The target was a putative lumazine-binding protein from Bacteroidota.

Target sequence: MKKLVLILALTLCFDCFSQEVENMEVEAVETVVNQFFEALEKQDTVLLKQVAFMEGQIWTVNNTVSPPRHRMRFFTDDLKSLISKNSYLETAKSMDVKIHVGMAMAWVPYEFRLNGEFSHCGVDVFTLVKKEDAWKIVNLSYTIDKEGCDHGV

Starting minibinder: DDDDDSEYPVKLRVLVEPADGEEPEIRNVYFPKNFNPLKDVNKTVLLEEDGEEKEATVKSVPQTPFGGEIKVKDKDGKTYFAEVDGEDMDKLN

Predicted complex (target, then binder):
């Protein structure tokens, strides 16, 4: 009885601790993704360099043309063009994070406003790695859509 | 008039892809002054073809300042996608 109760208590404690560590890592990834959106909104080149690898790739699927078109750029390209007289606001509608050890993926439906007006929506797919106790974005793939968007009416 | 820039003073050298599946190639595209690459549709640009310049109408523009495609249509109805990057967008803006 005492040995069985002790074994059961130890297994329950391990599961609680493991889930708390997972939740902390999910929140850490979410923070980095939100800091990426902040870097875009504030046009903050220092923050962009902190949250993303500059050699990382960005893949775009443009669904506003038929057939859809694809292109690639690097985060260093965004660094060069981040500061603008335009105002940008990227808003996440939700964020679904999956983590495996030192790698994470975030699925982020989004809306983009240009100069205060709706521009487009889509889904951001972030890939992150953990380097020196910090999550950093190594890849972003996203769609550009004009339809099938929730405009928050 | 004698010392003004041309009506299309902003030159980009970019990959241009015909919509009909012909091979893309690097071409010059010439833009008017004050072209807004995030808003300006129905504006005329000059598309280089075989060493000559032809008029084309902008039908769509990129949705972000980081680049994309400028869709243009010539007077014969042929459609092209000019691929612009963030630096190209900055030159226009």
């Amino acid at each position: 009885m005492k040995k069985l109760v002790l074994i059961l208590a130890l297994t329950l404690c391990f599961d609680c601790f493991s889930q708390e560590v997972e939740n902390m890592e999910v929140e850490a990834v979410e923070t980095v993704v939100n800091q990426f959106f902040e870097a875009l909104e504030k046009q903050d080149t220092v923050l962009l360099k902190q949250v993303a690898f500059m050699e990382g790739q960005i893949w775009t699927v443009n669904n506003t043309v038929s057939p859809p078109r694809h292109r690639m750029r690097f985060f260093t390209d965004d660094l060069k063009s981040l500061i603008s007289k335009n105002s940008y606001l990227e808003t996440a509608k939700s964020m679904d994070v999956k983590i495996h050890v030192g790698m994470a993926m975030a699925w982020v439906p989004y809306e983009f406003r240009l100069n205060g007006e709706f521009s487009h929506c889509g889904v951001d797919v972030f890939t992150l790695v953990k380097k020196e106790d910090a999550w950093k974005i190594v890849n972003l793939s996203y769609t550009i859509d004009k339809e099938g968007c929730d405009h928050g009416v | 008039d004698d010392d003004d820039d041309s009506e299309y003073p902003v030159k980009l050298r970019v990959l241009v892809e015909p919509a009909d599946g012909e091979e893309p190639e690097i071409r010059n595209v010439y833009f008017p002054k004050n072209f807004n690459p995030l808003k300006d549709v129905n504006k005329t640009v000059l598309l280089e073809e075989d060493g000559e310049e032809k008029e084309a109408t902008v039908k769509s523009v990129p949705q972000t300042p980081f680049g994309g495609e400028i869709k243009v249509k010539d007077k014969d109805g042929k459609t092209y996608f000019a691929e612009v990057d963030g630096e190209d967008m900055d030159k226009l803006n």

All structures here were modelled, so every effect on binding is a prediction rather than a measurement.

## Mutant 1

Asp90Asn, in the binder's first helix, left predicted affinity essentially unchanged. The aspartate had hydrogen-bonded to target Ser81, while the neutral amide bonded to the backbone of target Ser81 and Ile83. Binder Glu83 gained a salt bridge to target Arg71, but binder Phe66 lost touch with Ser81. The gains and losses may have cancelled, and the starting design remained the baseline.

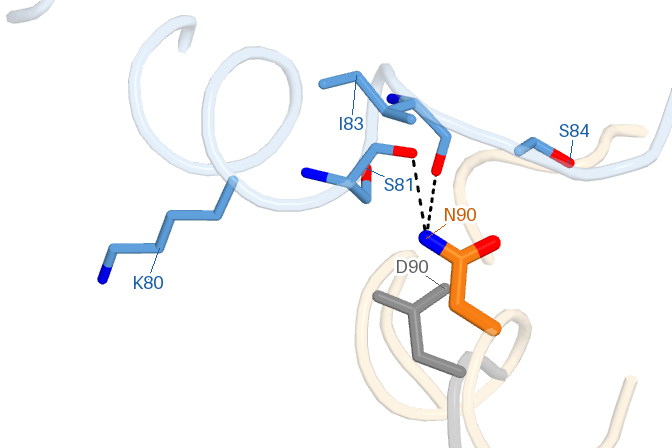
Asp90Asn near target Lys80, Ser81, Ile83 and Ser84, with the old side chain gray, the new one orange and target residues blue. In every panel, a dashed line is a polar contact in that particular model; some don't hold up in repeat predictions, and the text doesn't count them.

## Mutant 2

Glu17Thr, Glu69Asp and Asp90Asn together made no real difference to the modelled interaction. On the binder's first strand, Thr17 gave up the glutamate's salt bridge to target Arg69. On its fifth, the shorter Asp69 still paired with that arginine but lost a hydrogen bond to target Asn62. Binder Glu83 switched from target Arg69 to Arg71, which perhaps compensated. The baseline stood.

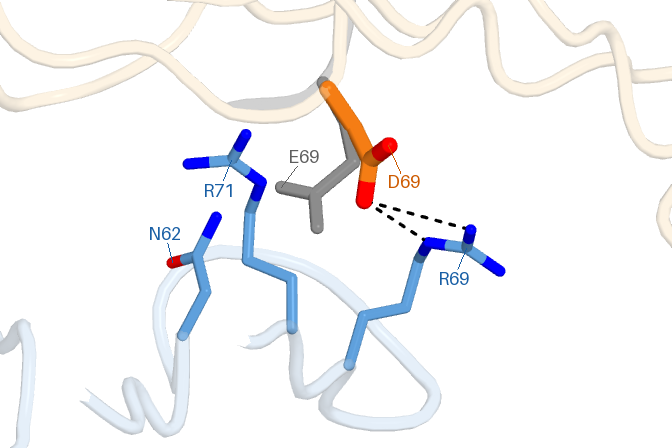
Glu69Asp with target Asn62, Arg69 and Arg71.

## Mutant 3

Pro65Leu with Phe66Leu was predicted to diminish binding sharply. In this binder loop, Pro65 had rested against target Tyr88, and Phe66 against target Leu40, Arg73, Asp78, Ser81 and Leu82. The mutant could not be placed reliably, so there were no new contacts to interpret. Losing a rigid proline and a broad aromatic ring together may have unsettled the loop. Both substitutions were dropped.

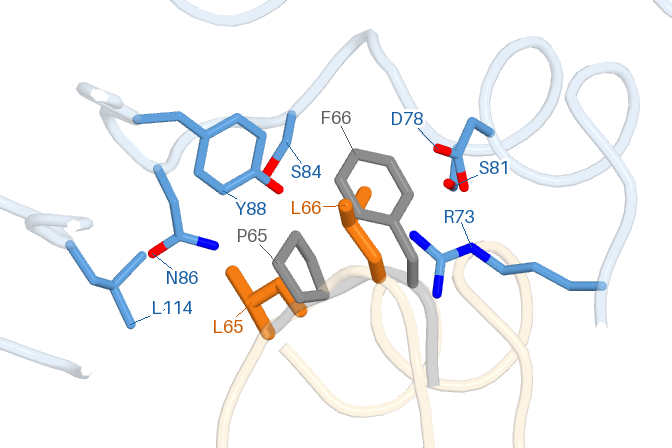
Pro65Leu and Phe66Leu among target residues including Arg73, Asp78, Ser81 and Tyr88.

## Mutant 4

Phe81Tyr, on the binder's sixth strand, came out level with the baseline in the prediction. Phenylalanine had packed against target Val65 and Arg69, and tyrosine kept only the arginine. Either ring can lie along an arginine side chain, which may explain why the hydroxyl was tolerated. Phe81 stayed.

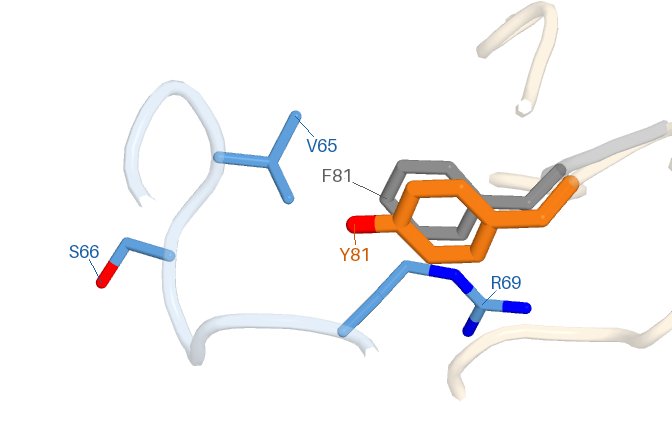
Phe81Tyr beside target Val65, Ser66 and Arg69.

## Mutant 5

Glu69Asp, Glu83Asp and Asp90Asn were jointly predicted to boost binding. Both binder glutamates had formed salt bridges with target Arg69. Asp69 kept its bridge, though not its bond to target Asn62, while Asp83 on the sixth strand turned to target Arg71. Binder Asn90 hydrogen-bonded to target Ser84 and the backbone of Ser81 and Ile83.

Sharing the acids between the arginines plausibly helped, but mutant 2 had done something similar without benefit. That mutant had also lost Glu17, so Glu83Asp could not take sole credit. All three substitutions entered the baseline.

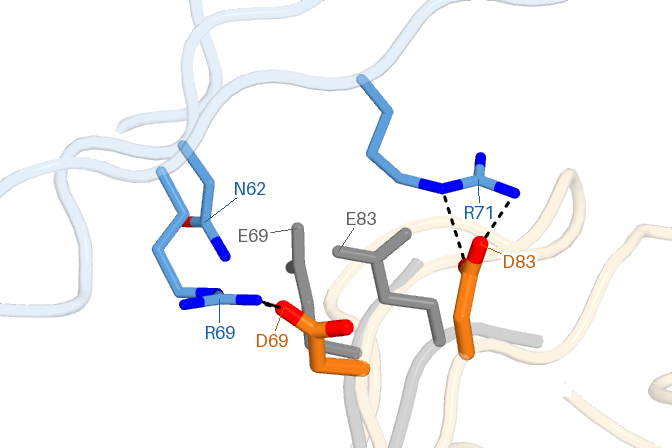
Glu69Asp and Glu83Asp with target Asn62, Arg69 and Arg71.

## Mutant 6

With Gln63Val, on the binder's fourth strand, predicted affinity increased. Glutamine had hydrogen-bonded to target Lys146 and, through backbone bonds, to Ser119 and His120. Valine retained the Ser119 bond and packed against target Thr64, His120, Ile144 and Lys146. A compact, branched side chain suits a strand, and its nonpolar packing probably outweighed the lost polar contacts. This became the baseline.

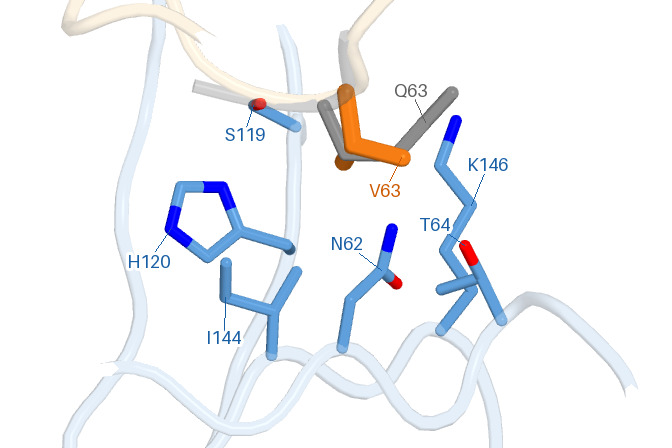
Gln63Val with target Thr64, Ser119, His120, Ile144 and Lys146.

## Mutant 7

Phe66Leu alone made the modelled interaction much weaker. In this baseline, the binder's ring lay against target Arg73, Tyr88 and Phe112, whereas leucine reached only Arg73. Nearby binder Thr64 also came away from target His120 and Ile144. In this pose, the smaller side chain apparently could not span the aromatic patch, so Phe66 was retained.

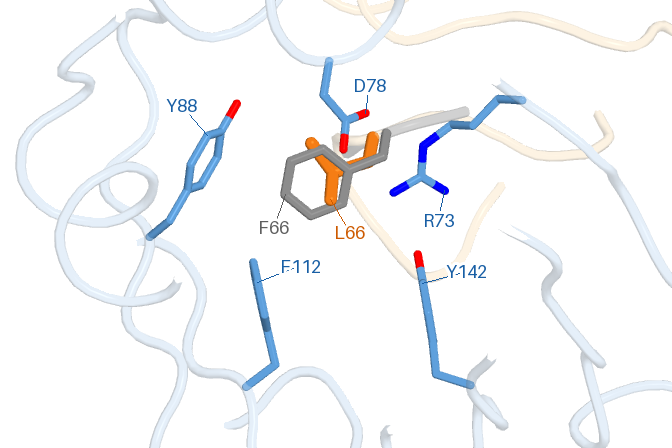
Phe66Leu with target Arg73, Asp78, Tyr88, Phe112 and Tyr142.

## Mutant 8

The combination of Phe66Tyr, Asp83Asn and Asp85Glu was predicted to bind far more weakly. Binder Tyr66 contacted target Arg73 and Asp78 but abandoned Tyr88 and Phe112, echoing the previous mutant. Binder Asn83 reduced the salt bridge with target Arg71 to a hydrogen bond, although Glu85, in the adjoining binder loop, formed a new bridge there. Lost aromatic packing was a plausible cause, but the substitutions were not separated, and none was kept.

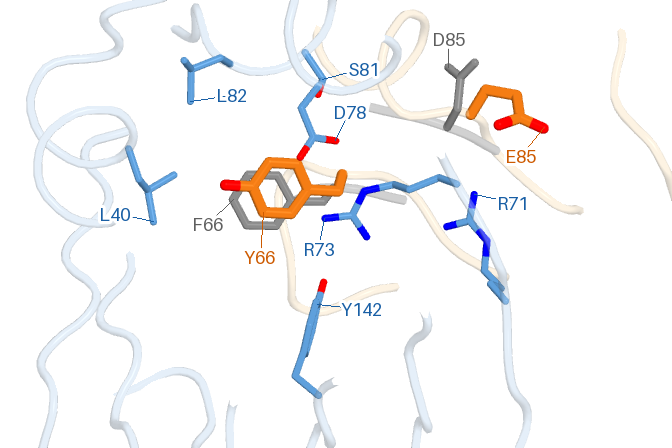
Phe66Tyr and Asp85Glu with target residues including Arg71, Arg73 and Asp78.

## Mutant 9

Pro62Ala with Pro65Leu came out ahead in the prediction. The binder shifted on the target, and Leu65 packed against target Leu40 and Phe112, where proline had met Tyr88, Phe112 and Leu114. Ala62, on the fourth strand, only grazed the target, and its predecessor had made no stable contact.

Binder Val63 left target Thr64, His120 and Ile144 as packing partners, but binder Leu38 gained target Glu117 and Ser119, and binder Lys39 formed a salt bridge with Glu117. Removing the prolines may have freed the backbone to settle differently. Both substitutions joined the baseline.

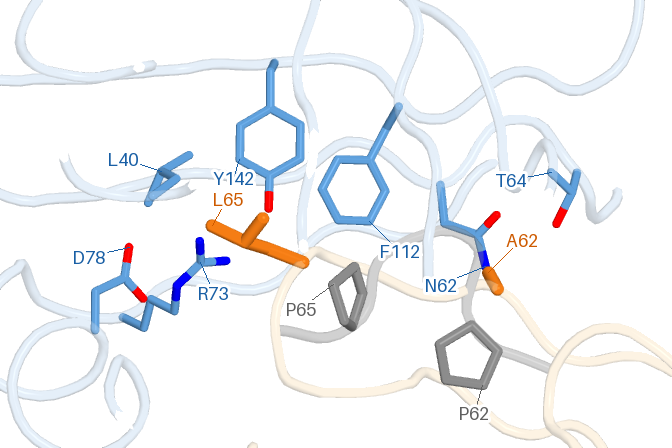
Pro62Ala and Pro65Leu, with the old binder laid onto the new pose, near target Leu40, Asn62, Thr64 and Phe112.

## Mutant 10

Phe66Leu with Ala82Val had no appreciable effect on predicted affinity. In the shifted pose, binder Phe66 contacted target Leu40, Asp78, Ser81, Leu82 and Tyr88, and leucine preserved the Asp78, Leu82 and Tyr88 contacts. Binder position 82, on the sixth strand, made no lasting target contact with either side chain. The baseline was unchanged.

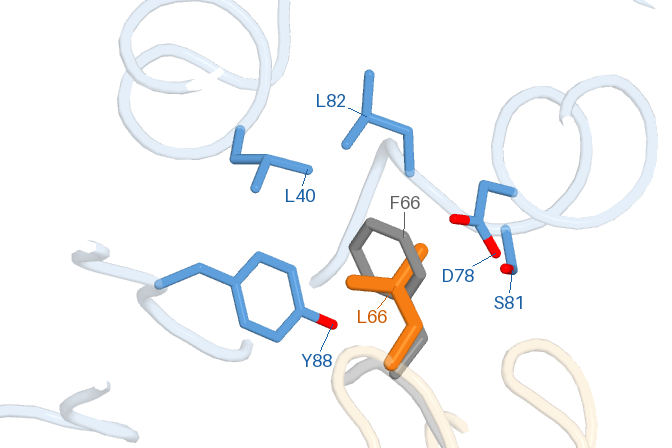
Phe66Leu with target Leu40, Asp78, Ser81, Leu82 and Tyr88.

## Mutant 11

Leu38Lys, Ala62Pro and Phe81Tyr lowered predicted affinity steeply. In its binder loop, Lys38 held on to target Leu114 but lost leucine's packing against Glu117 and Ser119. The pose moved again, with binder Val63 returning to its earlier partners and backbone bonds to target His120 and Lys146 disappearing.

Phe81Tyr had been harmless in the starting design, so suspicion fell more on the restored proline, which cannot donate a backbone hydrogen bond, and on the lysine's charge. The mutant was discarded.

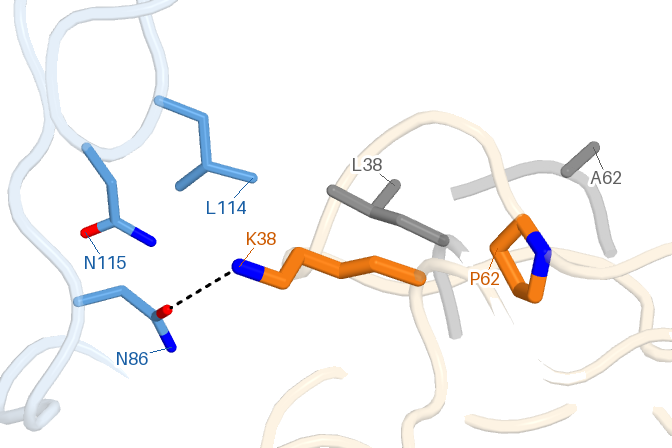
Leu38Lys and Ala62Pro, with the old binder laid onto the new pose, near target Asn86, Leu114 and Asn115.

## Mutant 12

Phe66Leu by itself was predicted to bind about as tightly as the baseline. The contacts matched those of mutant 10, so Val82 had not been needed to rescue it. The substitution that had been so costly in mutant 7 was now tolerated, perhaps because leucine could still reach target Tyr88 while binder Leu65 covered target Phe112. With nothing gained, Phe66 remained.

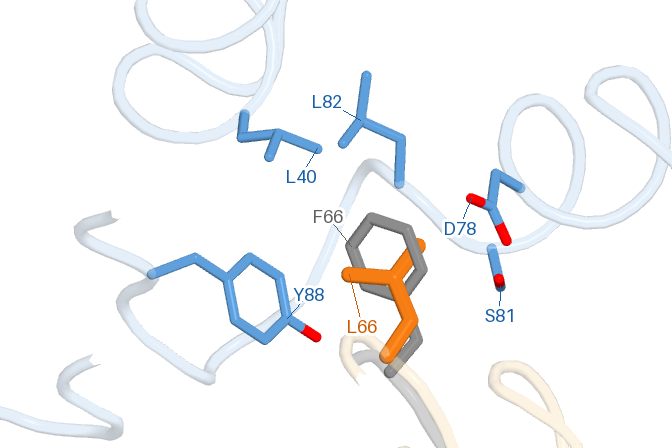
Phe66Leu amid target Leu40, Asp78, Ser81, Leu82 and Tyr88.

## Mutant 13

With Val63Ile, Phe66Leu and Asp69Asn, the modelled interaction got far weaker. Binder Ile63 added packing against target Phe112 and His120, and Leu66 sat as it had when tested alone. Binder Asn69, however, lost both the salt bridge to target Arg69 and the hydrogen bond to target Asn62. The missing charge was the likeliest explanation, although crowding by isoleucine could not be excluded. The baseline held.

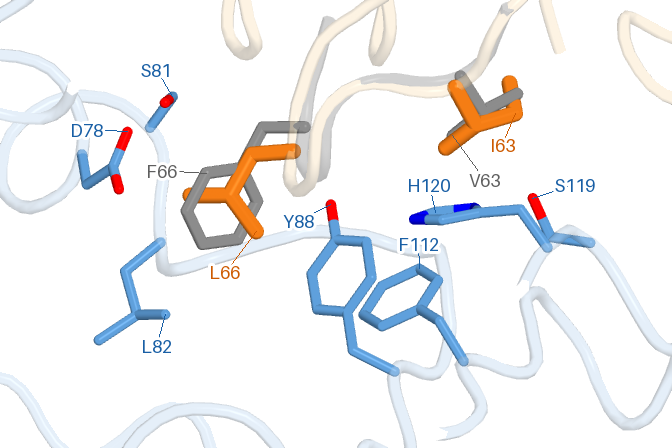
Val63Ile and Phe66Leu with target residues including Leu82, Tyr88, Phe112 and His120.

## Mutant 14

Leu65Glu, Phe81Leu and Asn93Leu came out behind in the prediction. The binder moved, and Glu65 left target Leu40 to lie against Tyr88, Phe112 and Leu114, hydrogen-bonding to Ser119. Such greasy surroundings generally suit a carboxylate poorly. Binder Leu81 scarcely reached target Arg69, and the C-terminal Leu93 traded hydrogen bonds with target Lys85 and Asn86 for packing on Leu114. Any of these could have contributed, and none was carried forward.

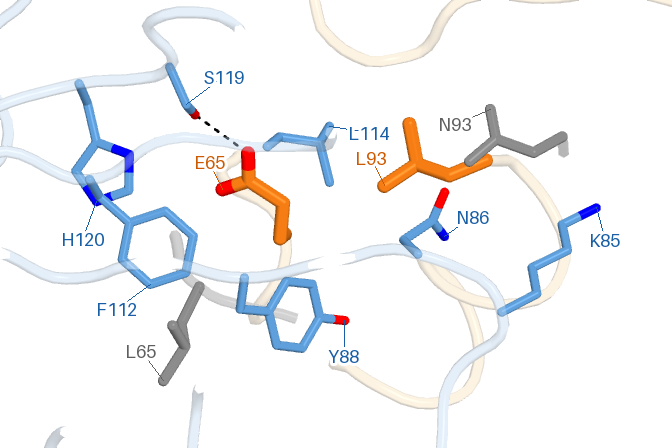
Leu65Glu and Asn93Leu with target Lys85, Asn86, Tyr88, Phe112, Leu114 and Ser119.

## Mutant 15

Glu17Trp, Lys39Arg and Phe81Gln were predicted to diminish binding greatly. Binder Trp17 forfeited salt bridges to target Arg69 and Arg71, and Gln81 kept Arg69 but lost target Val65. Arg39, in a binder loop, preserved the pairing with target Glu117. Stripping an acid and a ring from the arginine patch probably hurt, though losing Glu17 had been tolerated in mutant 2, in the earlier pose. The baseline was retained.

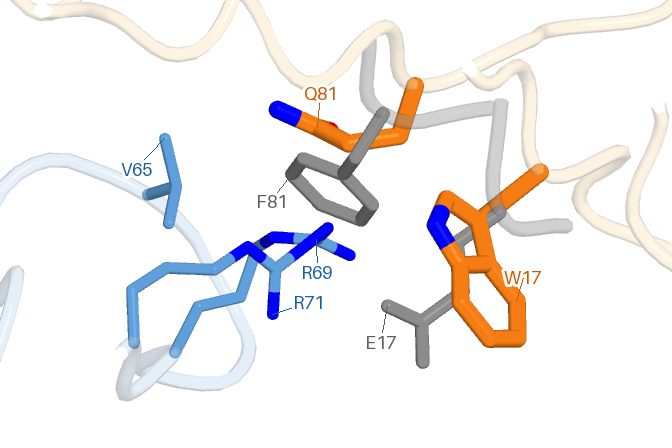
Glu17Trp and Phe81Gln with target Val65, Arg69 and Arg71.

## The resulting design

The best design was mutant 9, carrying Pro62Ala, Gln63Val, Pro65Leu, Glu69Asp, Glu83Asp and Asp90Asn. It was predicted to bind far more tightly than the starting design, with a confidently modelled interface.

Final sequence: DDDDDSEYPVKLRVLVEPADGEEPEIRNVYFPKNFNPLKDVNKTVLLEEDGEEKEATVKSVAVTLFGGDIKVKDKDGKTYFADVDGEDMNKLN

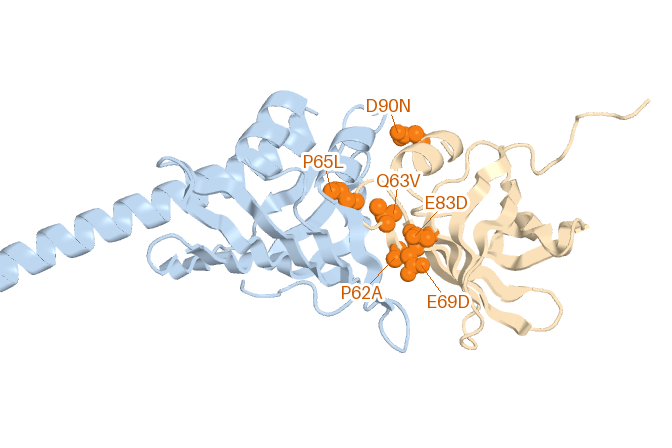
The final complex, with the target pale blue, the binder pale orange and side chains that differ from the start as orange spheres.

The predictions favored a hydrophobic centre: binder Val63 against target Leu114, and binder Leu65 and Phe66 against target Leu40, Leu82, Tyr88 and Phe112. Phenylalanine was the safest choice at 66, since leucine was tolerated only in the later pose. Backbone bonds from binder residues 61, 63 and 64 to target Lys146, His120 and Tyr142 supported this centre.

Around it, the models favored acids at binder positions 17, 69 and 83 facing target Arg69 and Arg71, with an aromatic ring at 81. Binder Leu38 and a positive charge at 39 suited the target's Leu114 and Glu117, while asparagines at 90 and 93 bonded to its Lys85–Asn86 loop.

On evidence from combined substitutions, the predictions argued against restoring Pro62, putting charges at binder positions 38 or 65, using tyrosine at 66, or neutralizing the acids facing the arginines, especially Asp69.